# Mutations at the interface of a nanobody with a DUF309 protein

The target is a DUF309 domain-containing protein from Hyphomicrobiales, possibly one domain of a longer chain. Its binding site is mainly helical, and the binder is a 114-residue nanobody. Every structure and every effect on binding described here comes from computational prediction, not from measurement.

Target sequence: MKIVAVEDSLNSDVFRWGIDLFNHGYYWEAHEAWEPLWHAAQQSAQHRQFFKGLILLAAAGVKIREGKRVAAARHAARAAALFRRVALLPSRPF

Starting nanobody: QVQLQESGGGLVQAGGSLRLSCAASGSNLATYAMGWYRQAPGKQREFVAISNSAATALAGSVKGRFTISRDNAKNTVYLQMNSLEPEDTAVYYCNVSRFSEEYWGQGTQVTVSA

Computed backbone of the complex, before any changes:
Amino acid sequence: MKIVAVEDSLNSDVFRWGIDLFNHGYYWEAHEAWEPLWHAAQQSAQHRQFFKGLILLAAAGVKIREGKRVAAARHAARAAALFRRVALLPSRPF
Amino acid sequence: QVQLQESGGGLVQAGGSLRLSCAASGSNLATYAMGWYRQAPGKQREFVAISNSAATALAGSVKGRFTISRDNAKNTVYLQMNSLEPEDTAVYYCNVSRFSEEYWGQGTQVTVSA
Repeated sequence: MKIVAVEDSLNSDVFRWGIDLFNHGYYWEAHEAWEPLWHAAQQSAQHRQFFKGLILLAAAGVKIREGKRVAAARHAARAAALFRRVALLPSRPF
Repeated sequence: QVQLQESGGGLVQAGGSLRLSCAASGSNLATYAMGWYRQAPGKQREFVAISNSAATALAGSVKGRFTISRDNAKNTVYLQMNSLEPEDTAVYYCNVSRFSEEYWGQGTQVTVSA
């Protein structure tokens, strides 16, 4: 997956904190860190889709911890679809 | 399932203040992000403010003038708008979101006259 270059949101301490939380299995906390960034990224459809993908991936982790495998799979599938859409958009900043 | 009722809009002179409220019903929303967007005539809807248990974010254009708060016992989010300017004129929409869920209110009109 390509990282969309976003000077405002992807360089933020909040974004990086969410990555650390996610990588340590704190999925609920990771989604909470990224949710406000998703709302604030109103200027770019690519950034909004990317953040929503991350939020849904974290949601899948939450559902796995709750033993809700069907809900987890649904969130993961939607996250993958959002990441694929971002990767296929023409005129990406990369 | 979630129903949102905005209130508090109206006409105010520049420099004035308004407080918007959005009451939610249908479920406990303590685990949701709650906030506000706005749409001026002929423009795209834009982000204003959002709050969850981890963070609060405001649009740069309203930072320092607007404050968002919430009362989880009442399932209500508030937008305190101070130092209002004519460019703040818009329909203000309540937004409630979590994971893939997103709900919108019907909107409340705010008009700021010179």

Residues are numbered sequentially along each chain, without an antibody scheme. The site centres on the target's helical stretch from W28 to A40, which the three CDRs and the framework meet. Each mutant is compared with the template, the best design up to that point.

## N52Y, S97H and F99Y

In CDR2, N52 hydrogen-bonds to the backbone of target E32 and rests on P36. In CDR3, S97 bonds to target E35 and H39, while F99 lies against target W28, H31 and A59. Predicted binding is far weaker, with no reliable pose. Rings may crowd the two small polar positions, although the three effects cannot be separated.

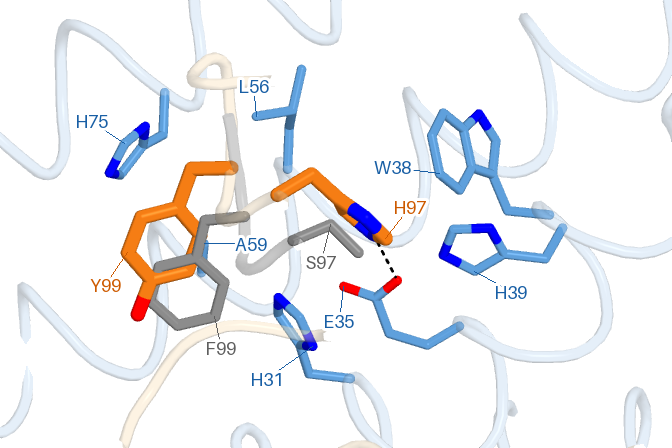
F99Y and S97H near target H31, E35 and H39, with old side chains gray, new ones orange and target residues blue. Dashes in these pictures mark polar contacts in a single prediction; the text follows the consensus of the predictions, so the two can differ.

## T31V, N52Y and S53N

T31 in CDR1 touches target W28, while N52 and S53 both hydrogen-bond to target E32. The mutations are predicted to impair binding severely, leaving the placement uncertain. N52Y recurs here, which casts suspicion on it without isolating it.

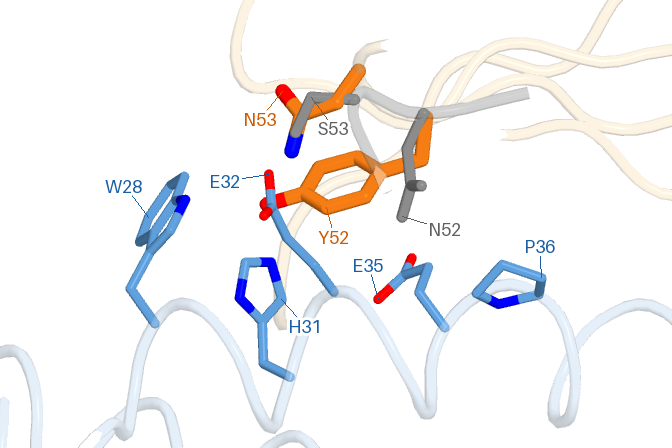
N52Y and S53N laid onto the template's pose, near target E32 and P36.

## N95H

N95, at the base of CDR3, only grazes target H39. This single mutation makes predicted binding much weaker, and no dependable complex emerges. So faint a contact does not explain the loss; perhaps a ring does not fit here.

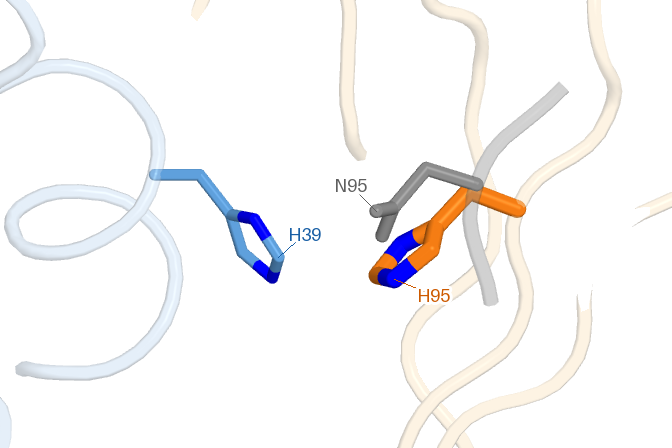
N95H beside target H39.

## A33H, I50P and N95T

The binder's A33 and N95 lightly brush target H39, with A33 also near E35, and I50 sits against target P36 and H39. Predicted binding falls sharply and the pose is unresolved. Proline could distort the strand leading into CDR2, but either other mutation may contribute.

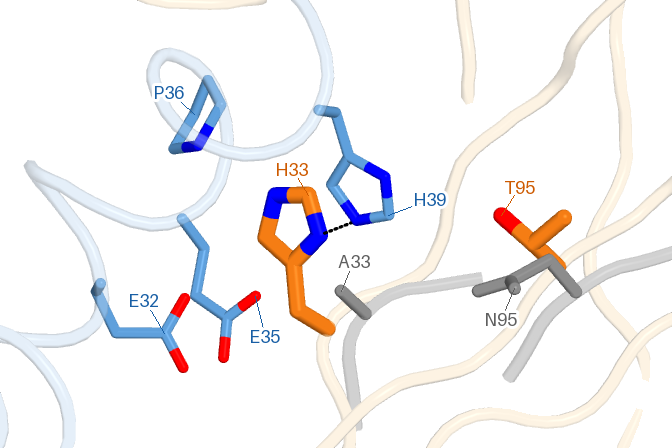
A33H and N95T near target E35, P36 and H39.

## T31G, L58Y and F99W

T31 contacts target W28, L58 in CDR2 has no consistent partner, and F99 lies on target W28, H31 and A59, with a backbone bond to target K52. Predicted binding is stronger, and this mutant becomes the template.

The pose shifts. W99 keeps the phenylalanine's packing partners, adds target I55, A58 and V62, and moves its backbone bond to target H31. Y58 meets target I3, while G31 makes only faint contact. The binder's A54, A55 and T56 gain target A33, V14 and M1, respectively, and framework Y37 loses its bond to target R48. The larger indole plausibly fills a hydrophobic pocket better, though no mutation can be credited alone.

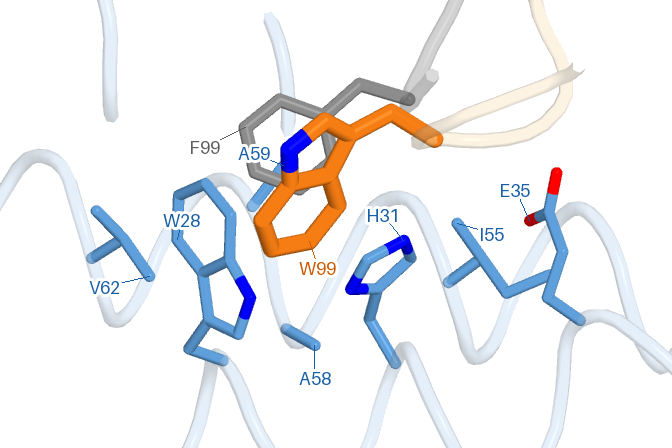
F99W among target W28, H31, I55, A58, A59 and V62.

## G31I, S53R and Y58R

G31 scarcely reaches the target, S53 bonds to target E32, and Y58 leans on target I3. Predicted binding is essentially unchanged, so the template stays. I31 contacts target W28, and R53 and R58 form salt bridges with target E32 and E7. Those gains may be offset by A54 losing target A33 and T56 losing target M1 and K2.

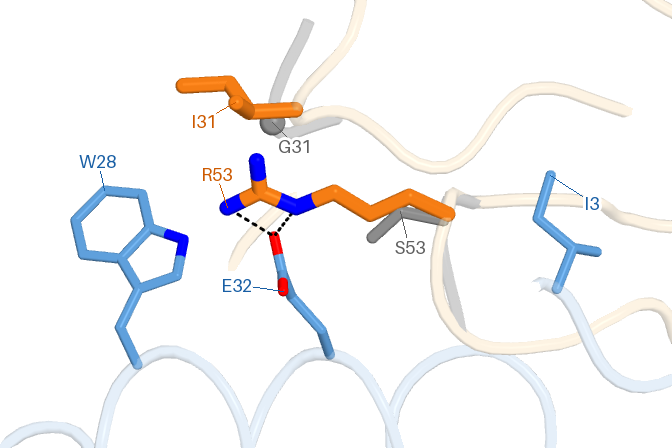
S53R and G31I near target W28 and E32.

## I50Q, T56F and Y58K

I50 covers target P36 and H39, T56 touches target M1 and pairs backbone to backbone with K2 and V4, and Y58 meets target I3. Binding is predicted to be much weaker, with no settled orientation. A polar glutamine may suit the proline surface poorly, or phenylalanine may disturb the backbone pairing.

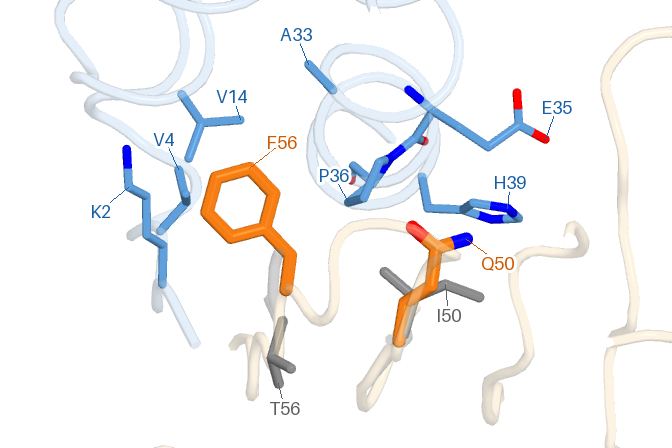
T56F and I50Q laid onto the template's pose, near target K2, V4, P36 and H39.

## G31K, W99E and E102D

G31 makes little contact, W99 occupies the pocket between target W28 and V62, and E102 in CDR3 rests on target W38. These mutations are predicted to impair binding greatly, and the complex becomes uncertain. W99E is the likeliest cause, since it puts a charge where nonpolar surfaces met.

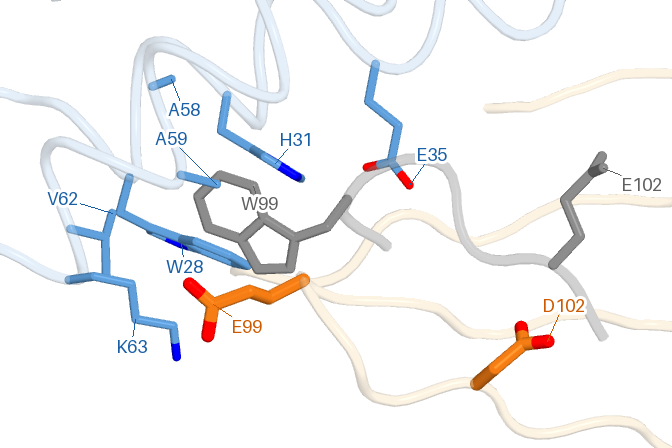
W99E and E102D, with target W28, H31, A59 and V62.

## A55V, N95D and S97Y

The binder's A55 fits against target V14 and P36, N95 skims target H39, and S97 bonds to target E35 and H39. Predicted binding drops steeply, without a credible pose. Tyrosine probably cannot reproduce serine's short-range bonds, and valine may crowd CDR2.

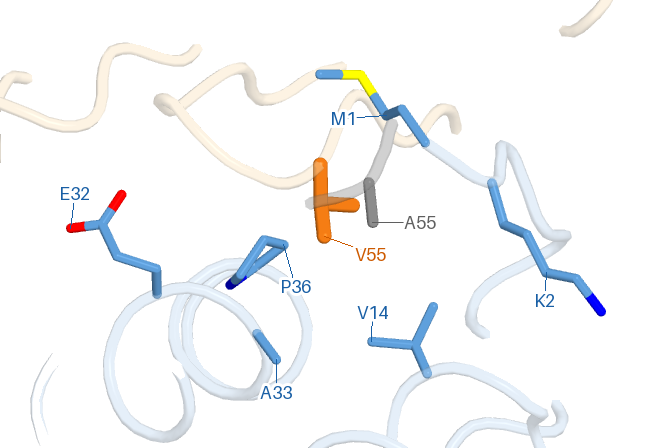
A55V near target V14 and P36.

## N52R, A54M and S100F

N52 and A54 both meet target E32, with A54 also on target A33. S100 in CDR3 hydrogen-bonds to target E35 and K52 and touches W38. The mutant has far weaker predicted binding and cannot be placed reliably. All three side chains grow considerably, so crowding is plausible, but its location is unknown.

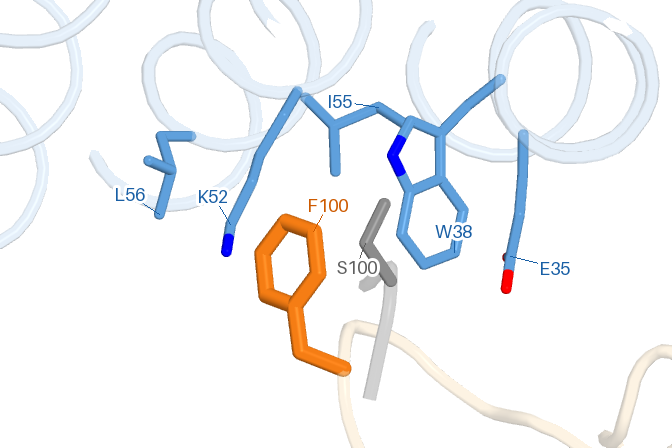
S100F near target E35, W38, K52, I55 and L56.

## A55V, N95Q and S97M

Again the binder's A55 starts against target V14 and P36, N95 near target H39, and S97 bonded to target E35 and H39. A large loss of binding is predicted, with no clear pose. Methionine lacks serine's hydroxyl, although the repeated A55V or the change at 95 could equally be responsible.

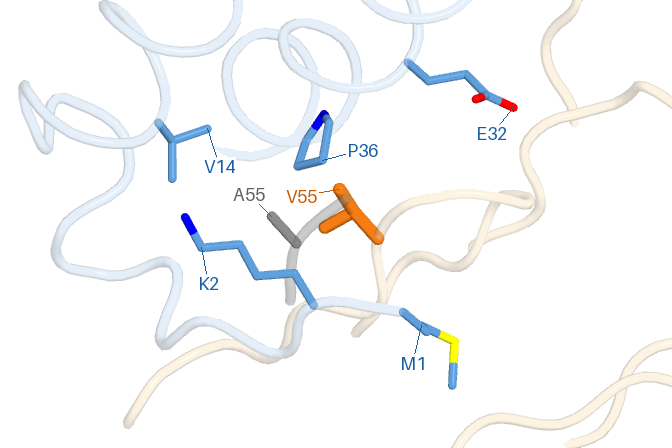
A55V with target V14, E32 and P36.

## Y58N, R98N and E102R

Y58 touches target I3, and E102 touches target W38. R98 in CDR3 lies along target W28 and bonds through its backbone to E35. Predicted binding is much weaker and the arrangement is undefined. Reversing the charge at 102, near target R48, is one possible reason.

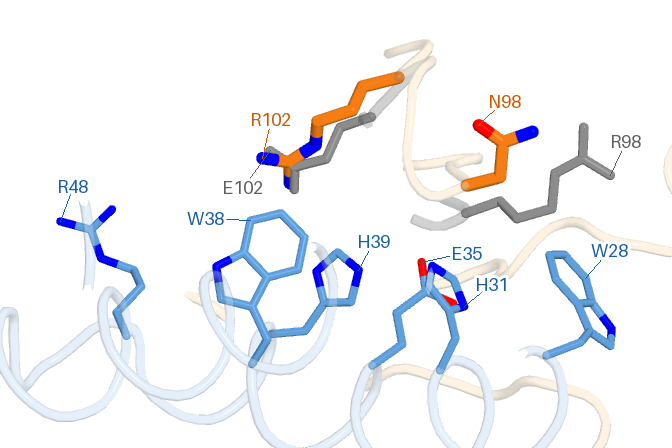
E102R and R98N near target W28, E35, W38 and R48.

## G31N, R98Q and E102D

G31 is marginal to the interface, while R98 and E102 rest on target W28 and W38, respectively. Predicted binding stays about level, and the template is retained. N31 remains peripheral, Q98 keeps the arginine's contacts, and D102 still meets target W38. Position 98 apparently needs no charge, and this tolerance of E102D suggests it was not the main problem alongside W99E.

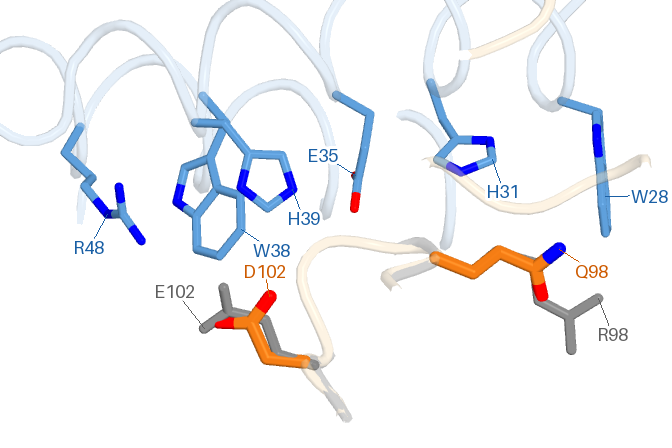
R98Q and E102D near target W28, E35 and W38.

## E102F

The template's E102 lies against target W38. Phenylalanine here is predicted to impair binding severely, leaving no trustworthy pose. Since aspartate is tolerated, the position may need an acidic or compact polar group more than an aromatic partner for the target's tryptophan.

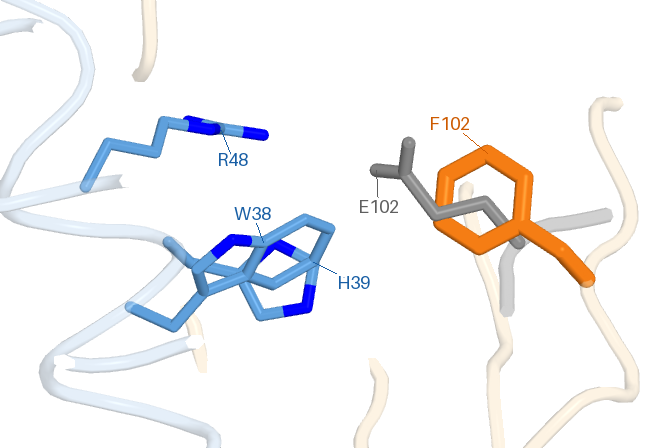
E102F laid onto the template's pose, near target W38, H39 and R48.

## S100K

S100 bonds to target E35 through its side chain and backbone, and also contacts target W38 and K52. With lysine, predicted binding is far weaker and the docking is uncertain. A positive charge may be unwelcome beside target K52 and the nonpolar I55, despite the nearby E35.

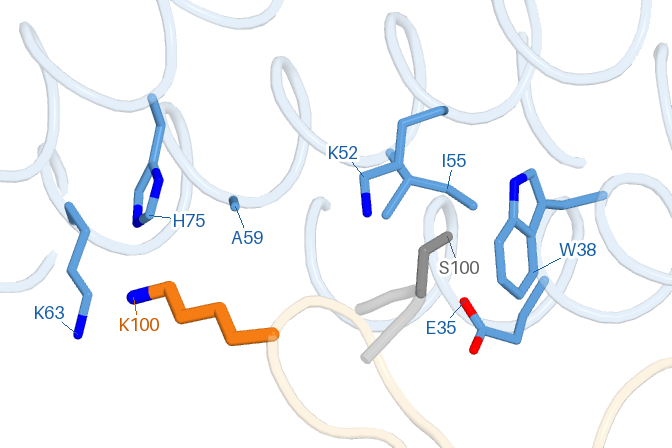
S100K laid onto the template's pose, near target E35, W38, K52 and I55.

## W99Q

W99 contacts target W28, H31, I55, A58, A59 and V62. Replacing it alone greatly weakens predicted binding, and no firm pose remains. Glutamine is neutral, so losing the large nonpolar ring appears sufficient, even without the charge that W99E introduced.

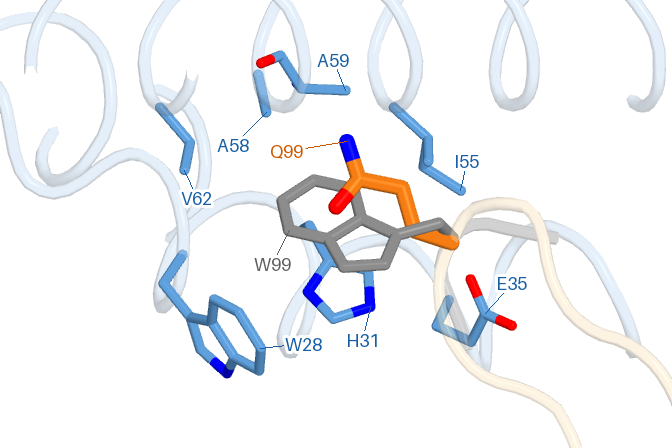
W99Q laid onto the template's pose, among target W28, H31, I55 and V62.

## S100L

S100 offers its hydroxyl to target E35, makes backbone bonds to target E35 and K52, and touches W38. Leucine is predicted to improve binding, and this mutant becomes the template.

L100 gives up the hydroxyl bond and the backbone bond to target K52. It keeps the backbone bond to E35 and the packing on W38 and K52, and newly reaches target I55 and L56. W99 also gains a backbone bond to target E35. Burying an aliphatic side chain seems to outweigh the lost bonds. Lysine would bring a charge into this space, and phenylalanine, tried only in combination, may be too bulky.

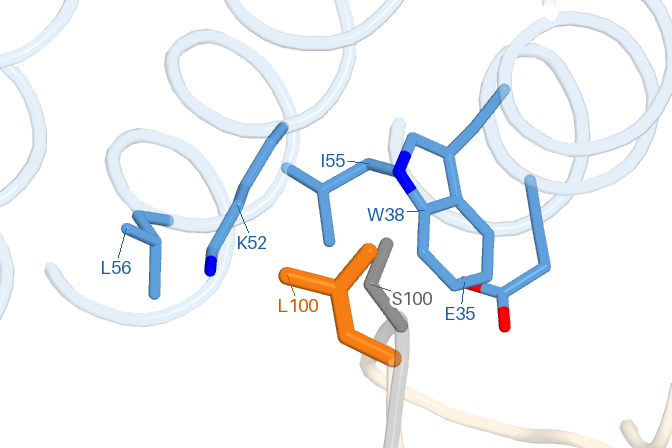
S100L among target E35, W38, K52, I55 and L56.

## I50K, N95Q and S97Y

All three original residues adjoin target H39: I50 by packing, N95 faintly and S97 by a hydrogen bond. Predicted binding is much weaker, and the nanobody has no well-defined position. Three larger side chains, one charged, may overfill the space around this histidine.

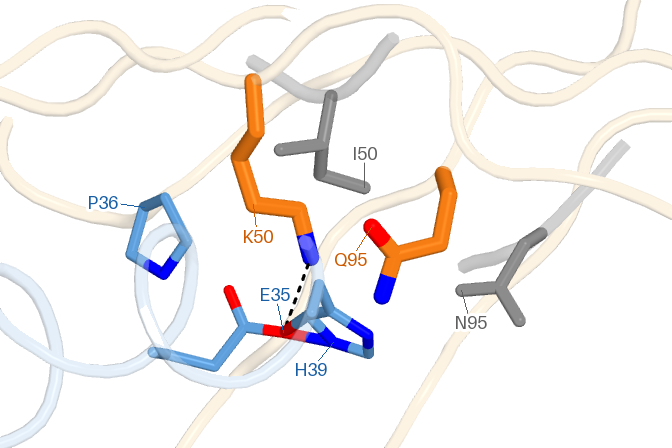
I50K and N95Q near target E35, P36 and H39.

## I50V

I50 rests on target P36 and H39. Valine leaves predicted binding much the same, so the template stands. V50 keeps both contacts, although A54 loses its contact with target E32. A branched nonpolar side chain seems sufficient here.

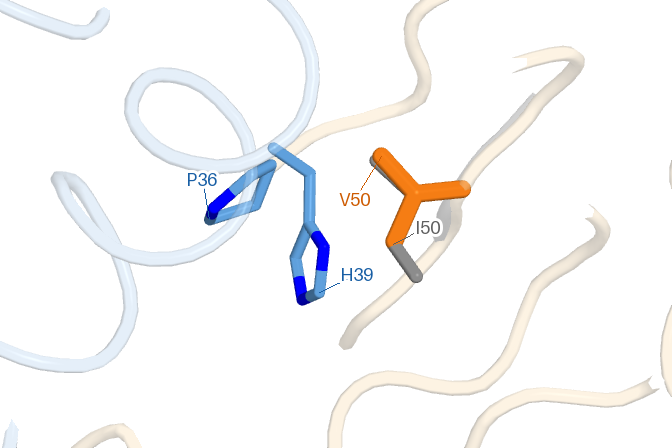
I50V against target P36 and H39.

## The final design and what the target favors

The best design carries T31G, L58Y, F99W and S100L. Its predicted binding is far stronger than that of the starting nanobody, and its interface is modelled with confidence.

Final nanobody: QVQLQESGGGLVQAGGSLRLSCAASGSNLAGYAMGWYRQAPGKQREFVAISNSAATAYAGSVKGRFTISRDNAKNTVYLQMNSLEPEDTAVYYCNVSRWLEEYWGQGTQVTVSA

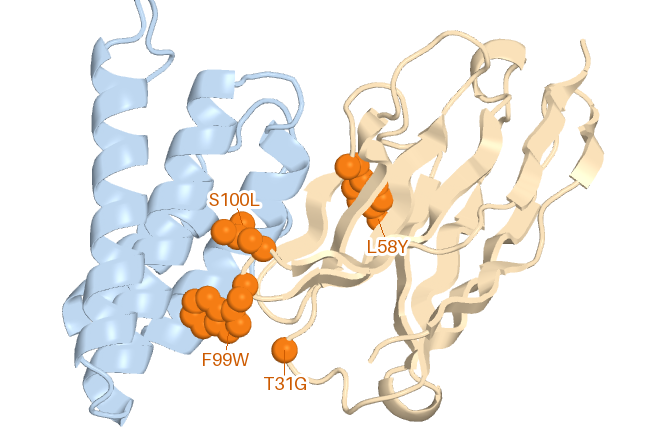
The final complex, with the target pale blue, the binder pale orange and side chains that differ from the start as orange spheres.

The predictions favor a hydrophobic pair in CDR3: tryptophan at 99, against target W28, H31, I55, A58, A59 and V62, and leucine at 100, against target W38, K52, I55 and L56. Both also bond to target E35 through their backbones. Around target P36 and H39, they favor isoleucine or valine at binder position 50, with framework Y37 and F47 continuing the interface toward target Q42. An acidic residue suits position 102.

The small binder residues N52, A54, A55, T56 and S97 are best retained, although evidence against replacing them comes only from combined mutations. Positions 31, 53, 58 and 98 tolerate some variation. The clearest things to avoid, each predicted to impair binding on its own, are histidine at 95, glutamine at 99, lysine at 100 and phenylalanine at 102.